Biochemist: The target is a Streptomyces HTH luxR-type domain-containing protein: MWRRARPAGAPAVARGEGFVSPGLTPRERDVLALLGRTMTNTQIARHLHIEESTAKTHVQSVLSKLGVHTRVEAALMASRAGL

The starting minibinder is: SSEARLEAYSKSPSALLAYFLNIFREMAEENGGNSRKLGARLLEAWLEDDPPKNILEGQRAIAEYFIKEAKKAGDEDYVKELEKVLKEIEKKLQ

Here is the predicted structure of the unmutated complex.
């Protein structure tokens, strides 16, 4: 019961602190959370202590794996999931 | 699918605008009204992706919409912030 799909009725838990998007690596989940905080690629790179080009590659991979075309779409998904 | 929507909306600038405005509106609502200046932040971050011209035109329309709303709300500081973003968008469109 408690494992398969996160119960929609759980107040704060329903916002998905344990949200896992299929196929995202741990680093990509970090990037998705930062996208939901409206960070730029430069800000993501600084936050994760990586190169800006690497952050851009992670963002592009996240968009592809989520099946969206723009960072604002991914940001909305992260926001809905409570990341 | 998001890909199918973007492809269909690329034929209608007003439909593309409505699609993205709805995303921005939902982001603001999800933040419980505490998402001050969210529109400018999202547009600024989005510009770093080097979007194609049809998306840039949509971003311009979104910025113009938010400027209109900020003027109605009397938020002169936000108007100035959004006008900076609009200038960046227009620079990329030239």
């Amino acid at each position: 019961m408690w494992r398969r799909a996160r119960p929609a009725g759980a107040p704060a838990v329903a916002r998905g602190e344990g949200f896992v998007s299929p196929g995202l690596t741990p680093r990509e989940r970090d990037v998705l959370a930062l996208l939901g905080r409206t960070m730029t690629n430069t800000q993501i790179a600084r936050h994760l202590h990586i190169e800006e080009s690497t952050a851009k590659t992670h963002v592009q991979s996240v968009l592809s794996k989520l099946g969206v075309h723009t960072r604002v779409e991914a940001a909305l998904m992260a926001s809905r999931a409570g990341l | 699918s998001s890909e199918a929507r973007l492809e269909a909306y690329s034929k209608s600038p007003s439909a593309l605008l409505a699609y993205f405005l709805n995303i921005f509106r939902e982001m603001a609502e999800e933040n419980g009204g505490n998402s001050r200046k969210l529109g400018a932040r999202l547009l600024e971050a989005w510009l770093e992706d080097d979007p194609p011209k049809n998306i840039l035109e949509g971003q311009r329309a979104i910025a113009e919409y938010f400027i209109k709303e900020a003027k109605k709300a009397g938020d002169e500081d936000y108007v100035k912030e959004l006008e900076k973003v609009l200038k960046e968008i227009e620079k990329k469109l030239q």

Every structure and binding effect discussed here is predicted by computation, not measured.

What do the binder substitutions Y19L, I23M, L38Y and E48D do together?

Structural biologist: They are expected to hurt badly. Originally, the binder's second helix puts Y19 against target E73 and I23 against V72 and L76. On its third helix, L38 meets target T38, and E48 hydrogen-bonds to the target backbone at N41 and T42. A shorter aspartate might not reach, but the variant has no reliable placement to show what fails.

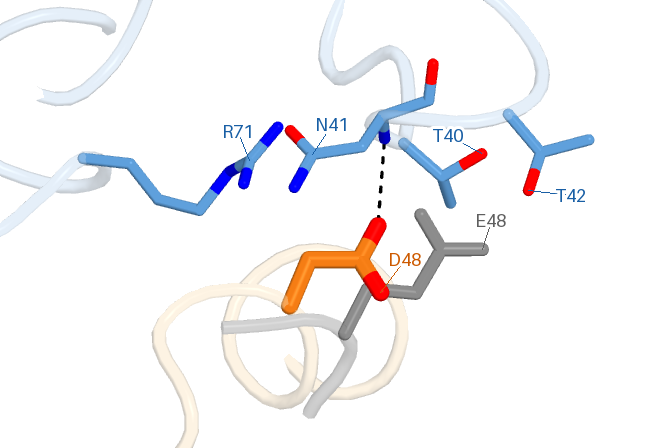
E48D beside target T40, N41, T42 and R71, with the old side chain gray, the new orange and target residues blue. Each close-up shows one of several predicted models, with close polar atoms joined by dashes; some don't hold up in repeat predictions, and the text doesn't count them.

Biochemist: What about F20Q, in the second helix?

Structural biologist: That is expected to hurt. The phenylalanine lies against target T70 and V72, whereas glutamine makes no lasting contact, probably being too polar for this patch.

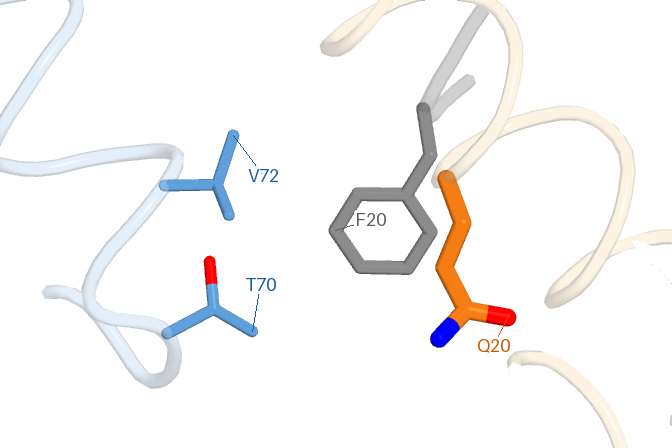
F20Q with target T70 and V72.

Biochemist: And Y19I next door?

Structural biologist: Little change is expected, so the starting sequence remains the working design. Isoleucine gives up tyrosine's hydrogen bond and packing with target E73, but binder R5 and Y9 now engage that glutamate, perhaps compensating.

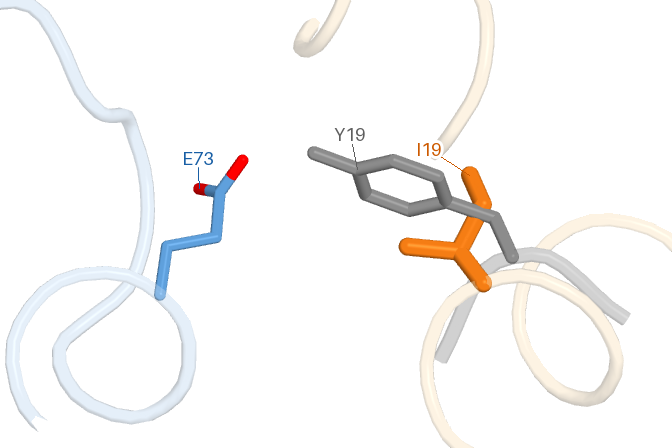
Y19I with target E73.

Biochemist: How do E3K, F20L and E48N fare?

Structural biologist: They are expected to hurt severely. Binder E3 only grazes target G67, so losing the F20 ring or E48's charge seems a likelier cause, though the variant's position is too uncertain to tell.

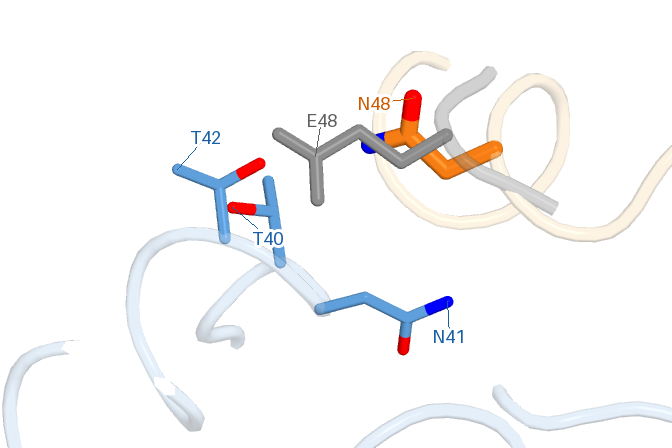
E48N with target T40, N41 and T42.

Biochemist: What of E26M, E30R, L42R and A45V?

Structural biologist: This set is expected to hurt greatly, and no dependable complex emerges. It removes binder E26's salt bridge to target R80 and puts a positive charge nearby. It also adds charge where L42 meets target T38 and V72, and bulk where A45 fits against target T40 and R71. Any of these could contribute.

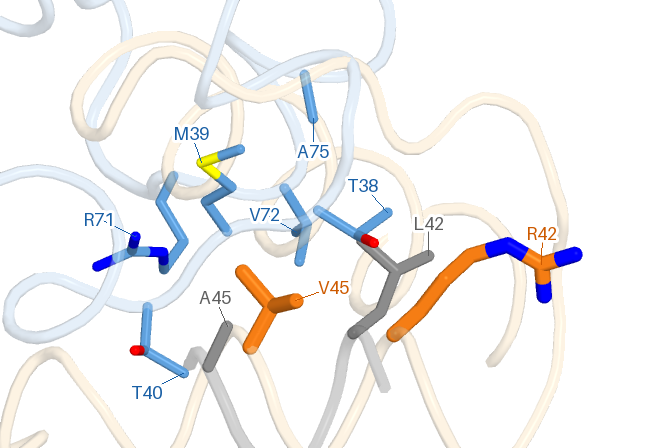
L42R and A45V, overlaid on the working design's pose, with target T38, M39, T40, R71, V72 and A75.

Biochemist: Suppose Y19F, F20Q, E30S and A45Q are combined?

Structural biologist: They are expected to hurt a great deal, leaving the binding mode unresolved. F20Q is already unfavorable alone. In addition, Y19F removes the hydroxyl that bonds to target E73, and glutamine may crowd the space around binder position 45.

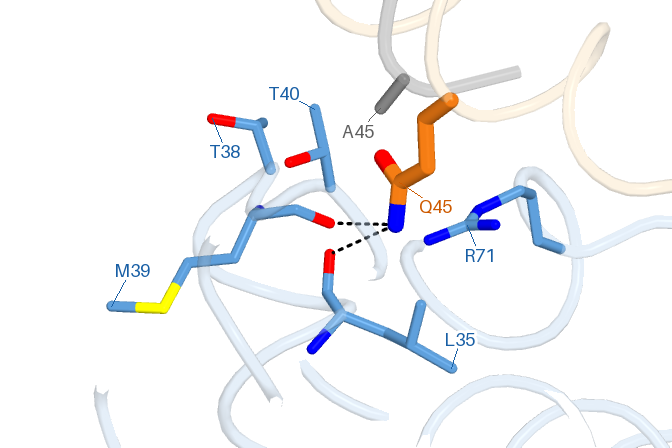
A45Q with target L35, T38, M39, T40 and R71.

Biochemist: And M27R, E30D and L42Y?

Structural biologist: These are expected to hurt sharply, with no trustworthy docking. Binder M27 rests on target A75, L76 and S79, and L42 on T38 and V72. That largely nonpolar surface may accept neither arginine's charge nor tyrosine's bulk.

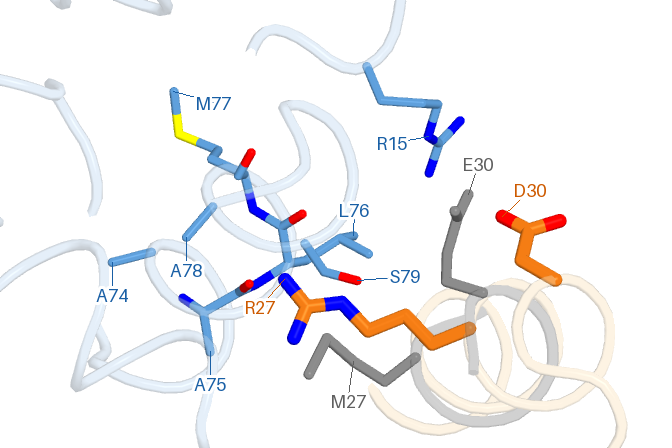
M27R and E30D, overlaid on the working design's pose, with target residues including A75, L76 and S79.

Biochemist: What happens with E7K, E29H and E30L?

Structural biologist: They are expected to help, and this variant becomes the working design. Binder E30, on the second helix, only brushes target S79 and R80, while leucine settles against both, plausibly using the nonpolar stem of arginine. Positions 7 and 29 make no sustained contact, but their charges change too, so L30 cannot take sole credit.

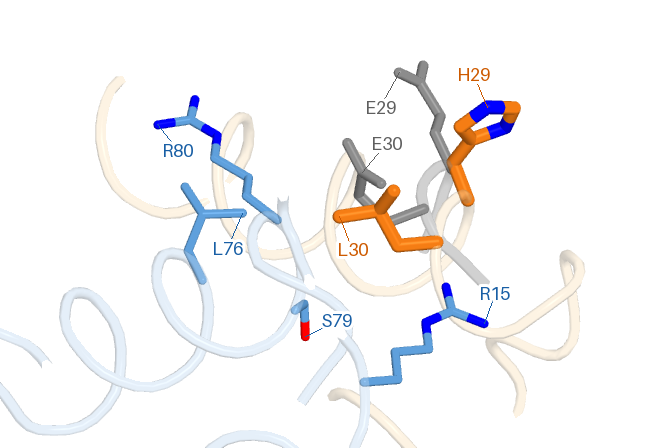
E30L and E29H with target R15, L76, S79 and R80.

Biochemist: What does H29R do on that background?

Structural biologist: It is expected to help, and is carried forward. Neither side chain holds onto the target, so direct contacts don't explain it. Elsewhere, binder R5 gains a salt bridge to target E73, and Y19 and D49 gain hydrogen bonds, while F20, F24 and L38 lose some packing.

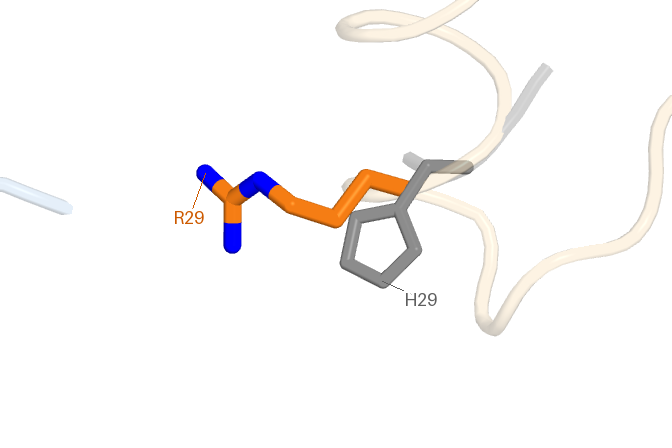
H29R, with no target residue near enough to draw.

Biochemist: How about S2F, R5Y and D50Q?

Structural biologist: Together they are expected to hurt badly, and the binder cannot be placed reliably. On its first helix, little S2 hydrogen-bonds to target E73 and the G67 backbone, which a phenylalanine side chain cannot do. The other substitutions remove salt bridges from R5 to target E73 and from loop residue D50 to target K56.

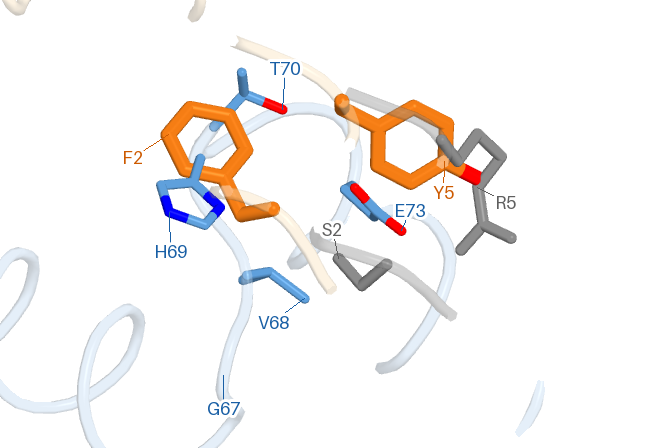
S2F and R5Y, overlaid on the working design's pose, with target G67, V68, H69, T70 and E73.

Biochemist: And R41K, in the third helix?

Structural biologist: It is expected to hurt. Arginine lies against target T38 and hydrogen-bonds to it, whereas lysine hardly reaches it. Both are positive, so reach or bonding geometry may matter here, although other contacts shift too.

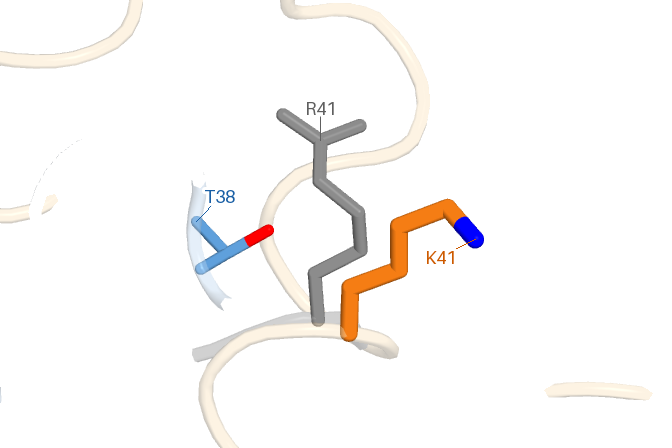
R41K with target T38.

Biochemist: What about E48R?

Structural biologist: This single substitution is expected to hurt severely. In the working design, E48 sits against target T40 and N41, bonds to the N41 backbone and forms a salt bridge with R71. The variant finds no convincing placement, suggesting that arginine is repelled by target R71 or fits poorly, despite the target's acidic E52 nearby.

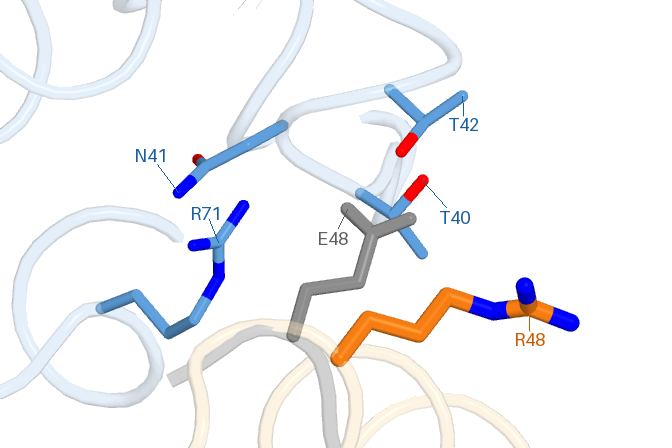
E48R with target T40, N41, T42 and R71.

Biochemist: What comes of S2T, I23V and A45P?

Structural biologist: They are expected to hurt greatly. Binder T2 keeps target G67 but loses V68 and E73, and the shorter V23 keeps target L76 but loses V72. P45 actually gains packing against target M39, T40 and R71, but proline may strain the third helix.

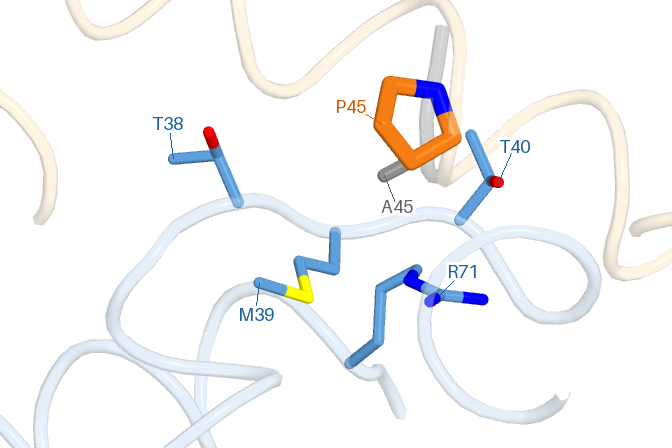
A45P with target T38, M39, T40 and R71.

Biochemist: And A18I, L38I, D50E and Y78E?

Structural biologist: This combination is expected to help and becomes the working design. The substituted residues' contacts don't explain why: binder positions 18 and 78 have no stable partner on the target, 38 still skims target T38, and E50 loses the salt bridge to target K56. The benefit may be indirect, since binder F20 and F24 regain contact with target V72, and A45 with target T40.

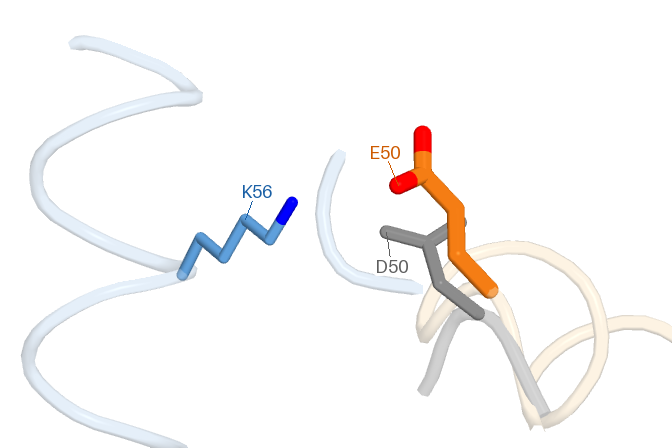
D50E with target K56.

Biochemist: How do F20I, L21A and W46L compare?

Structural biologist: They are expected to hurt heavily, with no well-defined complex. Binder W46 spans target T70, R71 and V72, and F20 also covers V72, so smaller side chains probably leave gaps. L21 makes no regular target contact but might support the binder's fold.

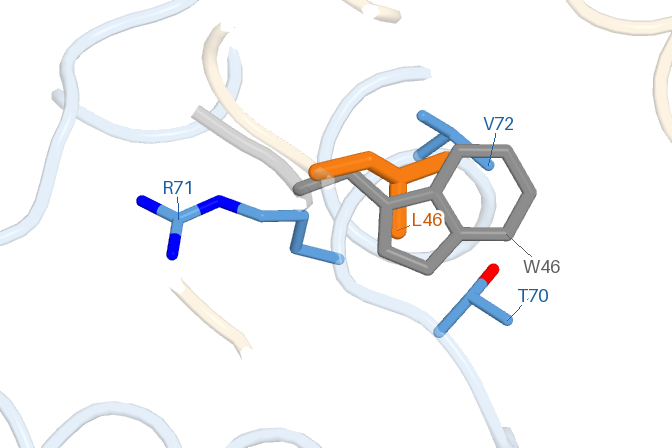
W46L with target T70, R71 and V72.

Biochemist: What does R41K do in the current working design?

Structural biologist: Here it is expected to make little difference, and R41 stays. Lysine loses the hydrogen bond but now rests against target T38, which may explain why the earlier penalty disappears.

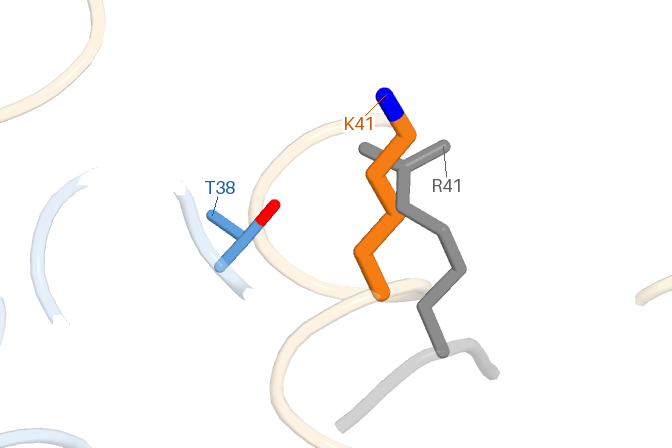
R41K beside target T38.

Biochemist: And R41K together with E3W and F20L?

Structural biologist: That variant is expected to hurt and is set aside. Binder W3 only grazes target H69 and T70, and K41 still meets T38. L20 scarcely reaches target V72, and binder F24 loses it too. With R41K about neutral alone, thinner coverage of V72 is a plausible cause, though E3W may contribute.

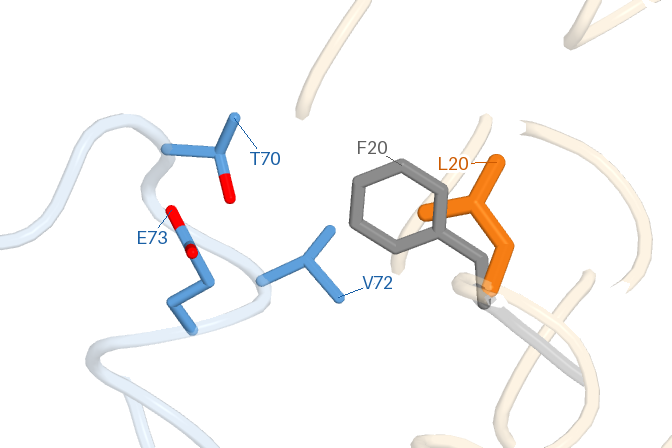
F20L with target T70, V72 and E73.

Biochemist: Which design comes out best overall?

Structural biologist: The one carrying E7K, A18I, E29R, E30L, L38I, D50E and Y78E: SSEARLKAYSKSPSALLIYFLNIFREMARLNGGNSRKIGARLLEAWLEDEPPKNILEGQRAIAEYFIKEAKKAGDEDEVKELEKVLKEIEKKLQ

It is predicted to bind far better than the starting design, with a confidently modelled interface.

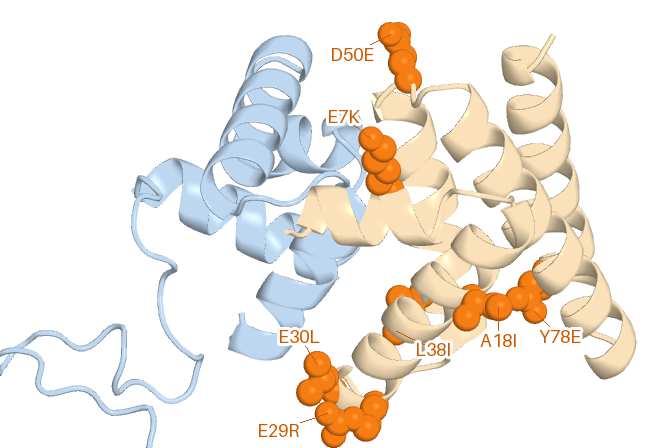
The final complex, with the target pale blue, the binder pale orange and side chains that differ from the start as orange spheres.

Biochemist: So what does this target want from a binder?

Structural biologist: The predictions favor a hydrophobic center built from the binder's second and third helices. Aromatic F20, F24 and W46 surround target V72, while nonpolar I23, M27 and L42 cover the target's V72, A75 and L76 patch. Binder L30 extends this to target S79 and R80, and small A45 fits beside target T40 and R71.

Around that center, they favor acidic side chains at binder 48, for the target's N41 backbone, and 49, for its R71. Binder Y19 and R41 hydrogen-bond to target E73 and T38 respectively, but can be replaced in some backgrounds. Positions off the interface count too, as arginine at 29 shows.

The clearest things to avoid are glutamine at binder 20 and arginine at 48. Shrinking the central aromatics, adding charge or bulk at 27 and 42, and enlarging A45 or making it proline also look unfavorable, though that evidence comes only from combined substitutions.